Designing a minibinder against a GyrI-like protein

How can a small helical protein cover a surface where oily and aromatic side chains lie among acidic ones? Burying nonpolar groups is generally favorable, but taking water away from a charge carries a cost. That is the problem posed by this site, formed from helices, strands and loops of a GyrI-like domain-containing protein from Micropruina sp.

The target sequence, possibly a single domain of the protein: MEISEPLTEPTLVTREAHPAVIVRHLGVRADQLPSLFDAGFPALAASGVPINGPAFAAYHGDPSASFDLDIGFPVAETLGDPVQVGELTVRASELPGGELFGLTHVGPYDTLAQSWDRLATAATERGLQPSGFFEVYVTEPSPEVDPATLRTDLFLVV

The starting binder, 65 residues long: QSYERLANNPEYRLELAEARAEAILVFLILRYSPEERERLFDEMRDGVRRGDAEFVEELFERVRR

Modelled complex:
Amino acid sequence: MEISEPLTEPTLVTREAHPAVIVRHLGVRADQLPSLFDAGFPALAASGVPINGPAFAAYHGDPSASFDLDIGFPVAETLGDPVQVGELTVRASELPGGELFGLTHVGPYDTLAQSWDRLATAATERGLQPSGFFEVYVTEPSPEVDPATLRTDLFLVV
Amino acid sequence: QSYERLANNPEYRLELAEARAEAILVFLILRYSPEERERLFDEMRDGVRRGDAEFVEELFERVRR
């Protein structure tokens, strides 16, 4: 999967959706996220489906109540039948495309909220009405990576 | 593969989960002042880090009103 140039300001872009595999969780609360990430990403890695791009996490629907969470990886070819990994189902989906409002965050994850606040505030000022949002973890963390250099791309689906 | 590092590193999965909770909060509190939003982010981060699910749920209910 090709990685685009960083978005240094809140920017409207149009991009093609990309094939992906996901684990989907319906009706989740924010306090459940640690356990869902802890189960979901290893299951995707263990599924045997060839991954060709960075991990992402996506929200569908209105976050004001309960929300649906997709944790996934892009793939070169669409997955056919779902794959069971323990109690989890790895299934075909897409990294979202279409009209997006994006901003690139460069820095540690504990400052992501500042970039989200900037992006969401800019969307409100422009009168955009997002239907969901997602993050792409372009630079995956490791002991060798300086957290100050981590790149995470943030998107609102508009 | 570099794309699988997140799957193998529970510390980073926890950090992402915390950041994710804060991202949801952003959309609920846009009507608040910048100073109040900062305080709410700090409360949310602290609640998630200590595993206080009841506090986190009550925080979301408070801001949804």

All structures and binding effects here are computed rather than measured, so they may be mistaken. The starting binder has no reliably predicted position on the target. Each round makes one or more replacements in the incumbent, the best design so far, and compares the result with it.

1. What happens with L28P, in the binder's second helix? Computed binding goes up sharply, and this variant becomes the incumbent. With Leu28 there is no dependable model of the complex, whereas the new design settles into place with Pro28 against the target's Pro63. Proline restricts the backbone and often bends or ends a helix, so a change in the binder's shape may matter more than this small nonpolar contact.

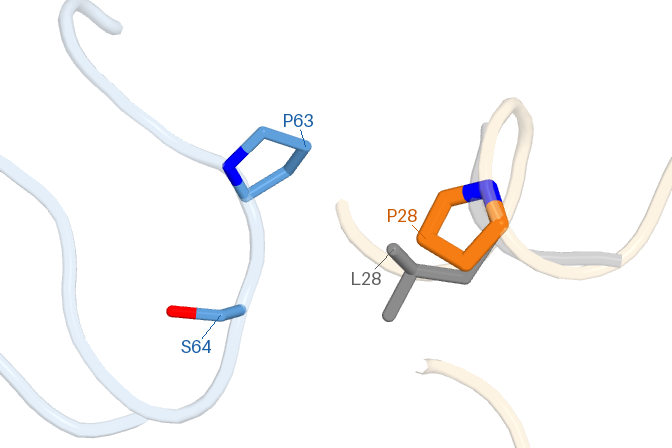
L28P near the target's Pro63 and Ser64, with the old side chain in gray, the new one in orange and target residues in blue. Throughout, dashed lines are the polar contacts of just the one model drawn; some don't hold up in repeat predictions, and the text doesn't count them.

2. How does L16F, also in the second helix, fare? It comes out behind in the prediction and is dropped. The binder's Leu16 lies against the target's Phe37, Tyr109 and Tyr137, while Phe16 keeps only the tyrosines. Nearby, binder Leu14 loses target Pro34, and binder Ala17 loses target Leu33 and Phe37. An aromatic cluster might seem to suit another ring, but the rigid side chain appears to unseat this stretch of helix.

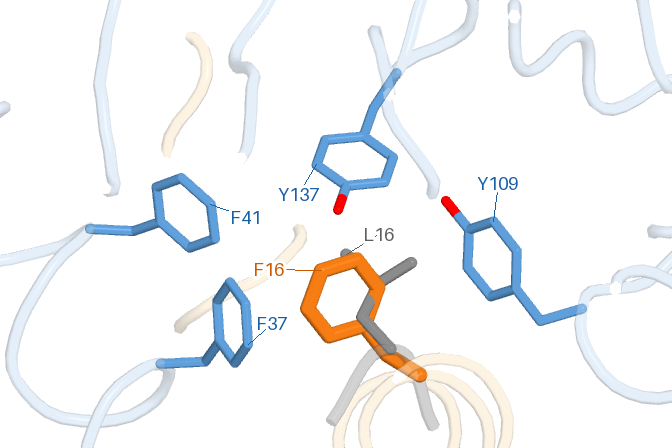
L16F with the target's Phe37, Phe41, Tyr109 and Tyr137.

3. What follows from L16V/R37M, in the second and third helices? Predicted affinity decreases steeply, and the incumbent stays. The binder's Leu16 fills the aromatic cluster and its Arg37 forms a salt bridge with target Asp117, but the variant cannot be placed with confidence. Valine has less reach than leucine, and methionine has no charge to offer an aspartate. Either change, or both, could be responsible.

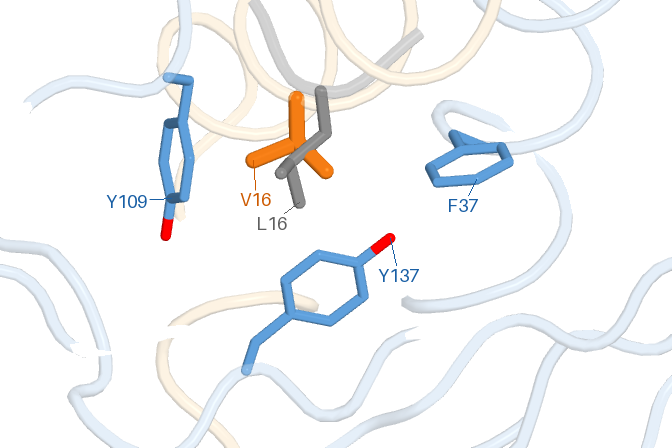
L16V with the target's Phe37, Tyr109 and Tyr137.

4. What is the effect of Y3L, in the first helix? The replacement is predicted to be harmful and is not kept. Binder Tyr3 rests on the target's Ile51, Gly53, Pro54 and Phe73; Leu3 retains Ile51 and Phe73 but trades the others for Leu44 and Ala45. The backbone hydrogen bonds from binder Glu4 and Arg5 to target Glu140 disappear, though Ser2 gains one. The broad tyrosine ring may hold the binder's amino terminus in a better position.

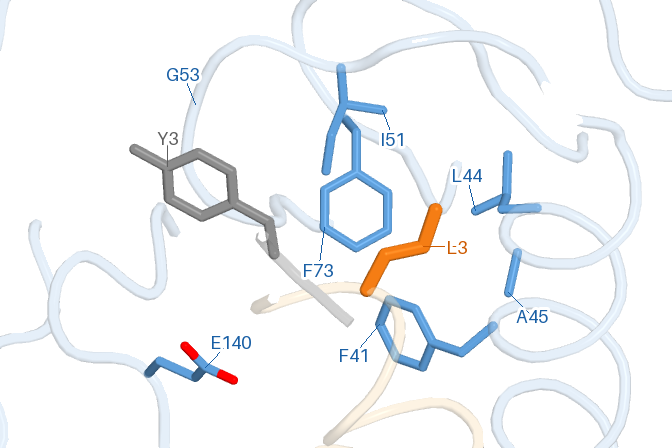
Y3L among the target's Leu44, Ala45, Ile51, Gly53, Phe73 and Glu140.

5. Where does L30V, late in the second helix, leave the design? Computed binding goes down, so Leu30 remains. That leucine touches the target's Ala120, and with valine the complex no longer has a trustworthy arrangement. Valine is shorter and less comfortable in a helix, which could weaken either the contact or the binder's own structure.

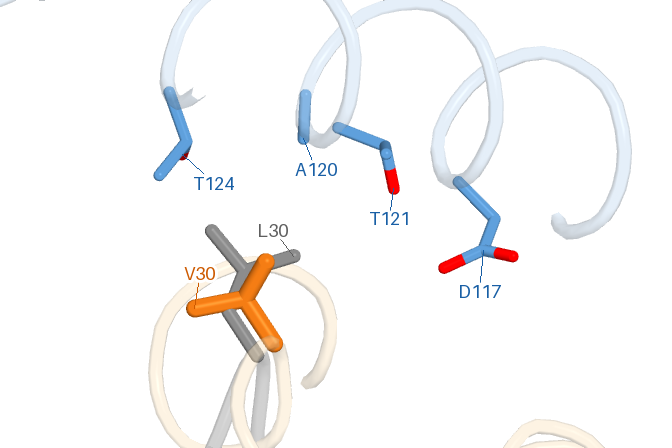
L30V near the target's Asp117, Ala120, Thr121 and Thr124.

6. What do A17L/R37M, in the second and third helices, do together? The pair comes out far behind in the prediction and is discarded. In the incumbent, Ala17 sits against target Leu33, Pro34 and Phe37, and Arg37 pairs with target Asp117; the variant has no reliable placement. Leucine may crowd a space suited to a methyl group, and methionine cannot make the salt bridge. R37M is common to this round and round 3, which makes it a suspect, but neither round isolates it.

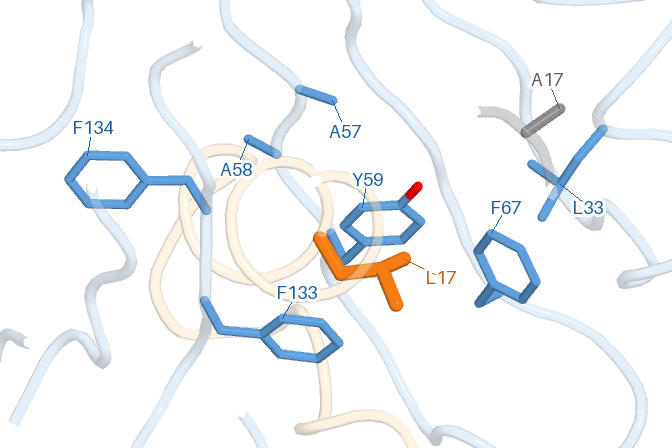
A17L, with the variant laid onto the earlier design's pose, near the target's Leu33, Ala57, Tyr59, Phe67 and Phe133.

7. How does the design respond to Y12V, early in the second helix? Predicted affinity increases, and Val12 is carried forward in a new incumbent. Binder Tyr12 lies on target Pro141 and Ser142 and hydrogen-bonds to the Ser142 backbone. Valine keeps the packing without the bond. Binder Asn9 now reaches target Pro143 and binder Phe27 reaches target Phe133, while binder Glu15 draws back from target Tyr109. The smaller side chain may let the binder settle more closely against this loop, outweighing the lost bond.

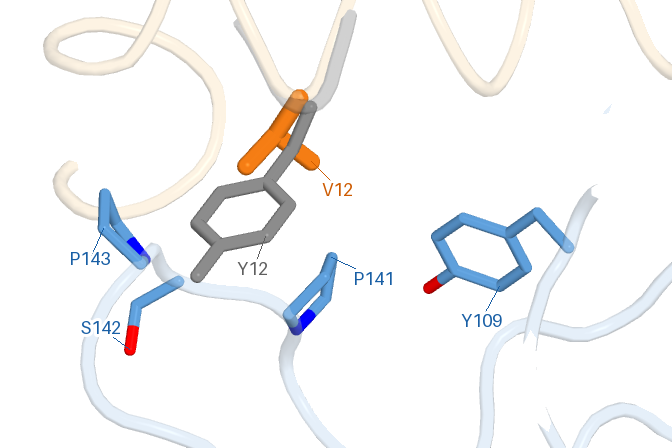
Y12V with the target's Tyr109, Pro141, Ser142 and Pro143.

8. What comes of L6F/L16I, in the first and second helices? Computed binding goes down a long way, and neither replacement is kept. Binder Leu6 touches target Phe41 and Pro141; Phe6 adds Ala55, Phe73 and Glu140, with a backbone hydrogen bond to Glu140. Ile16 meets the same aromatic residues as Leu16, and binder Glu15 and Ala19 gain target Tyr109. Farther away, binder Phe27 loses target Phe133 and binder Val56 loses target Ala30. The added bulk or altered branching might tilt the binder, but the contacts do not clearly explain so large a drop.

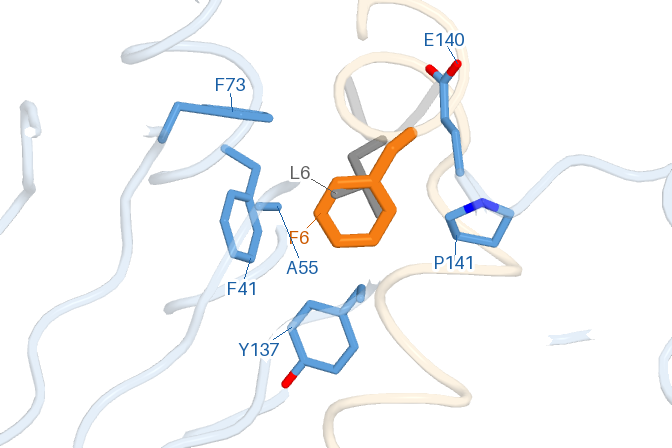
L6F among the target's Phe41, Ala55, Phe73, Tyr137, Glu140 and Pro141.

9. What results from R5A/R20F, in the first and second helices? The pair comes out far ahead in the prediction and gives the new incumbent. Binder Ala5 keeps Arg5's packing on target Glu140 and Pro141, but gives up Ser142 and a hydrogen bond to the Glu140 backbone. Binder Arg20 lies among target Leu33, Phe37, Tyr59 and Glu135, with a salt bridge to Glu135 and a hydrogen bond to the Ala57 backbone. Phe20 forfeits both polar links, keeps the packing and extends it to Ala57, Ala58, Leu69 and Phe133. Target Phe133 also exchanges binder Phe27 for Ala23. This largely nonpolar pocket plausibly suits a ring better than a buried charge, although the gain belongs to the two replacements together.

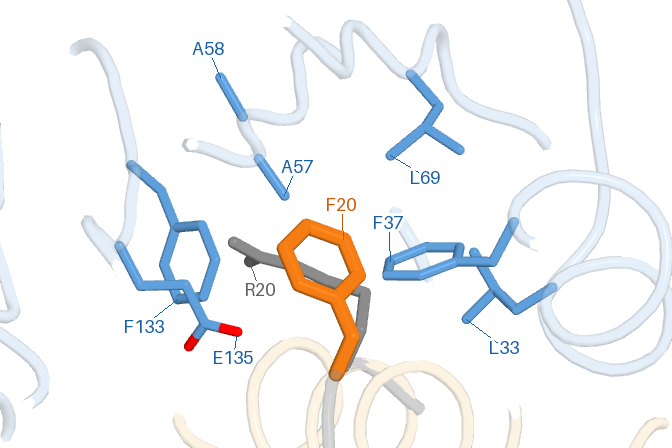
R20F among the target's Leu33, Phe37, Ala57, Ala58, Leu69, Phe133 and Glu135.

10. How does E22Q, midway along the second helix, compare? Predicted affinity is about the same, and the incumbent stands. Glutamate and glutamine at this binder position both touch target Ala113. They are similar in size, and a contact with alanine probably makes little use of charge.

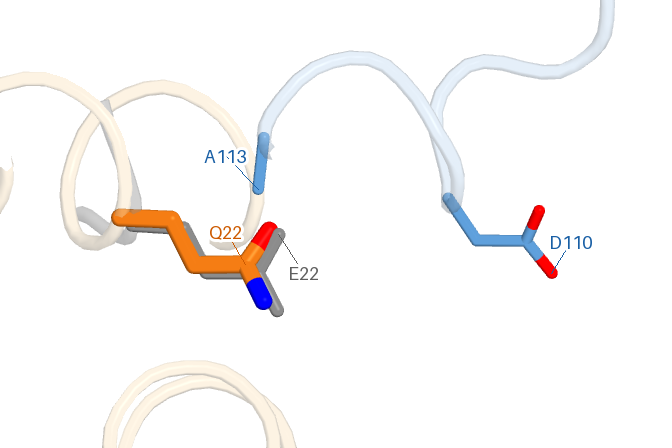
E22Q near the target's Asp110 and Ala113.

11. What happens with R37Y, in the third helix? It is predicted to be very harmful, so Arg37 stays. Tyrosine still touches target Asp117 but cannot form arginine's salt bridge. Binder Glu22, Val26 and Phe27 also lose their respective contacts with target Ala113, Asp117 and Ala120. This single replacement suggests that the charge pair helps secure the binder along that target helix, consistent with the poor predictions for both variants containing R37M.

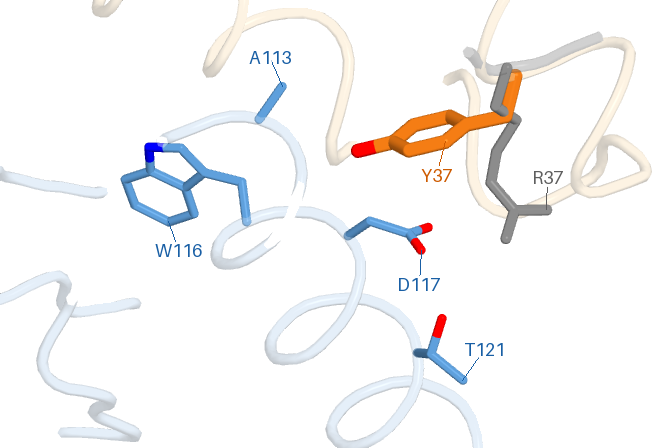
R37Y with the target's Ala113, Trp116, Asp117 and Thr121.

12. What does P10A do at the start of the second helix? Computed binding holds roughly level, and the incumbent keeps Pro10. Both proline and alanine only graze the target's Asp38. Either residue can sit at the beginning of a helix, so there seems to be little at stake.

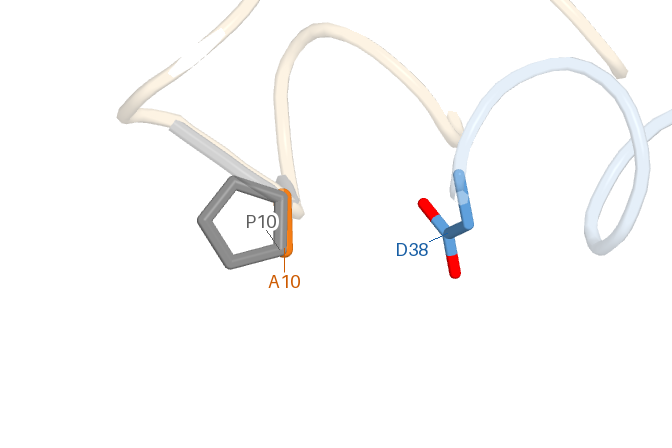
P10A near the target's Asp38.

13. How does E15Q, in the second helix, turn out? It is predicted to be harmless but brings no gain, and is left out. Binder Glu15 only brushes target Tyr109, as does Gln15. The negative charge apparently contributes little at this edge of the interface.

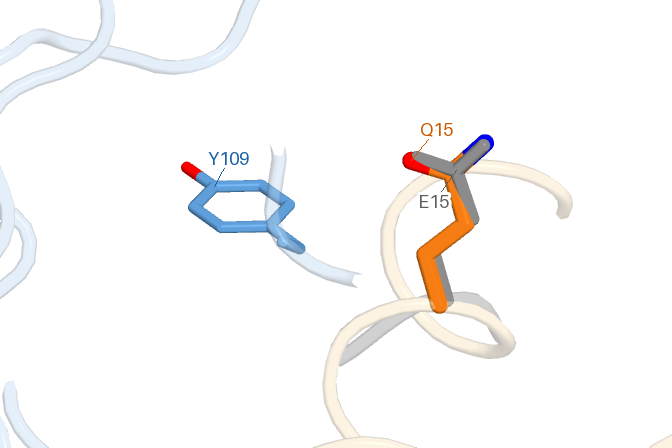
E15Q near the target's Tyr109.

14. What is the effect of E4L, in the first helix? The variant comes out about even in the prediction, leaving the incumbent in place. Binder Glu4 has only glancing contact with target Glu140, whereas Leu4 hydrogen-bonds to it through the backbone. Binder Ser2 loses its own bond to Glu140, and binder Tyr3 takes over target Gly53 and Pro54 from Gln1 while adding Asn52. These exchanges seem to cancel out.

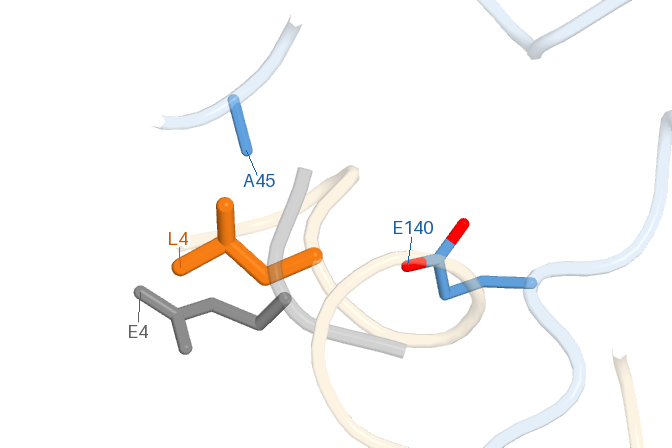
E4L near the target's Ala45 and Glu140.

15. Where does A7S/V26P, in the first and second helices, lead? Predicted affinity decreases greatly, and the pair is set aside. Binder Ser7, like Ala7, makes only faint contact with target Phe41, Pro42 and Ala45. Binder Val26 lies on target Trp116, Asp117 and Ala120, and Pro26 loses Ala120. The binder's first three residues rearrange as in round 14, where the prediction hardly moved. Proline lacks the backbone NH that a helix needs and may distort this contact-bearing stretch, though a contribution from Ser7 cannot be excluded.

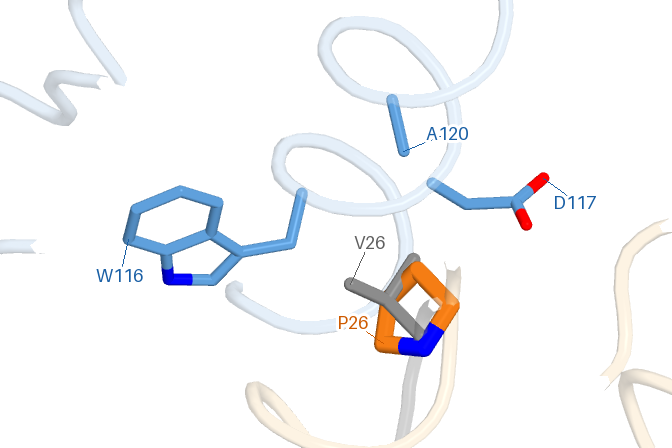
V26P with the target's Trp116, Asp117 and Ala120.

16. What comes of L59I, in the fourth helix? Computed binding is essentially unchanged, and Leu59 is retained. Neither side chain has a lasting contact with the target. Binder Ala5 gains a backbone hydrogen bond to target Glu140, while binder Val26 loses target Asp117 and Ala120. A conservative replacement away from the interface appears to be tolerated.

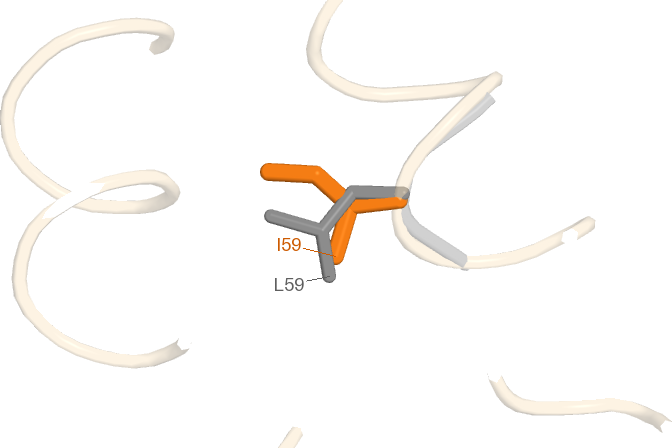
L59I, with no target residue close enough to be drawn.

17. How does F27Y, in the second helix, fare? Predicted affinity stays much the same, and the incumbent keeps Phe27. Both rings rest on the target's Ala120, Pro130 and Leu156. Binder Ile24 loses target Ala30, and binder Val26 loses target Asp117 and Ala120. The shared ring probably does the work, with the hydroxyl adding no evident benefit.

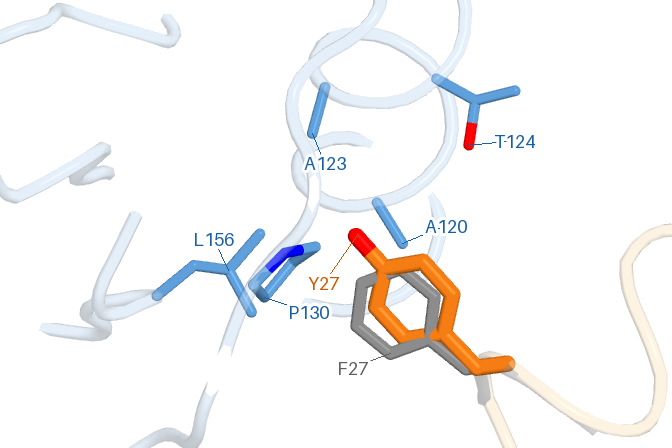
F27Y with the target's Ala120, Ala123, Thr124, Pro130 and Leu156.

The best design overall is the incumbent from round 9, carrying R5A/Y12V/R20F/L28P. It comes out far ahead of the start in the prediction, and its interface is modelled with confidence.

Its sequence: QSYEALANNPEVRLELAEAFAEAILVFPILRYSPEERERLFDEMRDGVRRGDAEFVEELFERVRR

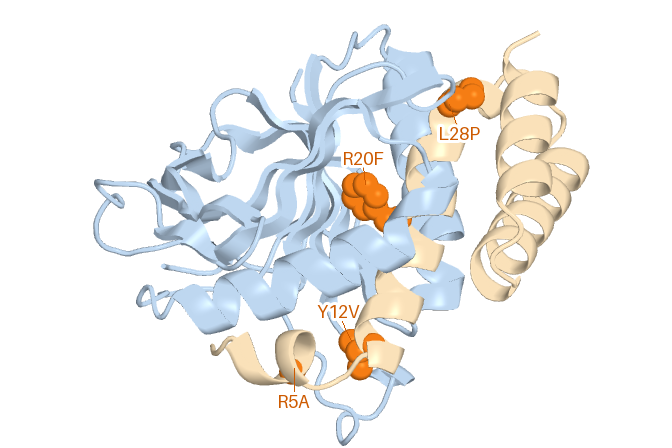
The whole final complex, with the target in pale blue, the binder in pale orange and the side chains that differ from the start as orange spheres.

So what does this target want from a binder? The predictions favor a long, largely nonpolar face on the second helix. At its center, binder Phe20 occupies the pocket around target Leu33, Phe37, Tyr59 and Phe133, an arrangement favored in combination with Ala5. Position 16 does best with leucine against the target's aromatic cluster, and position 17 fits closely as alanine. Compact Val12 suits the target's Pro141 loop. Farther along, Val26, a phenylalanine or tyrosine at 27, and Leu30 cover the area around target Ala120. Pro28 is favored too, perhaps for its effect on shape, since it is not among the final design's steady contacts.

Around that face, the predictions favor the binder's Tyr3 ring near target Ile51 and Phe73, and a positive side chain, Arg37, opposite target Asp117. Binder Arg13 forms another salt bridge, with target Asp38, although no round tests it. Binder positions 4, 10, 15, 22 and 59 tolerate the replacements tried.

The predictions argue against removing the charge at binder position 37, putting a ring at 16, or shrinking the side chains at 3 and 30. Extra bulk at 6 or 17, valine or isoleucine at 16, serine at 7 and proline at 26 also call for caution, though each is seen only as half of an unfavorable pair.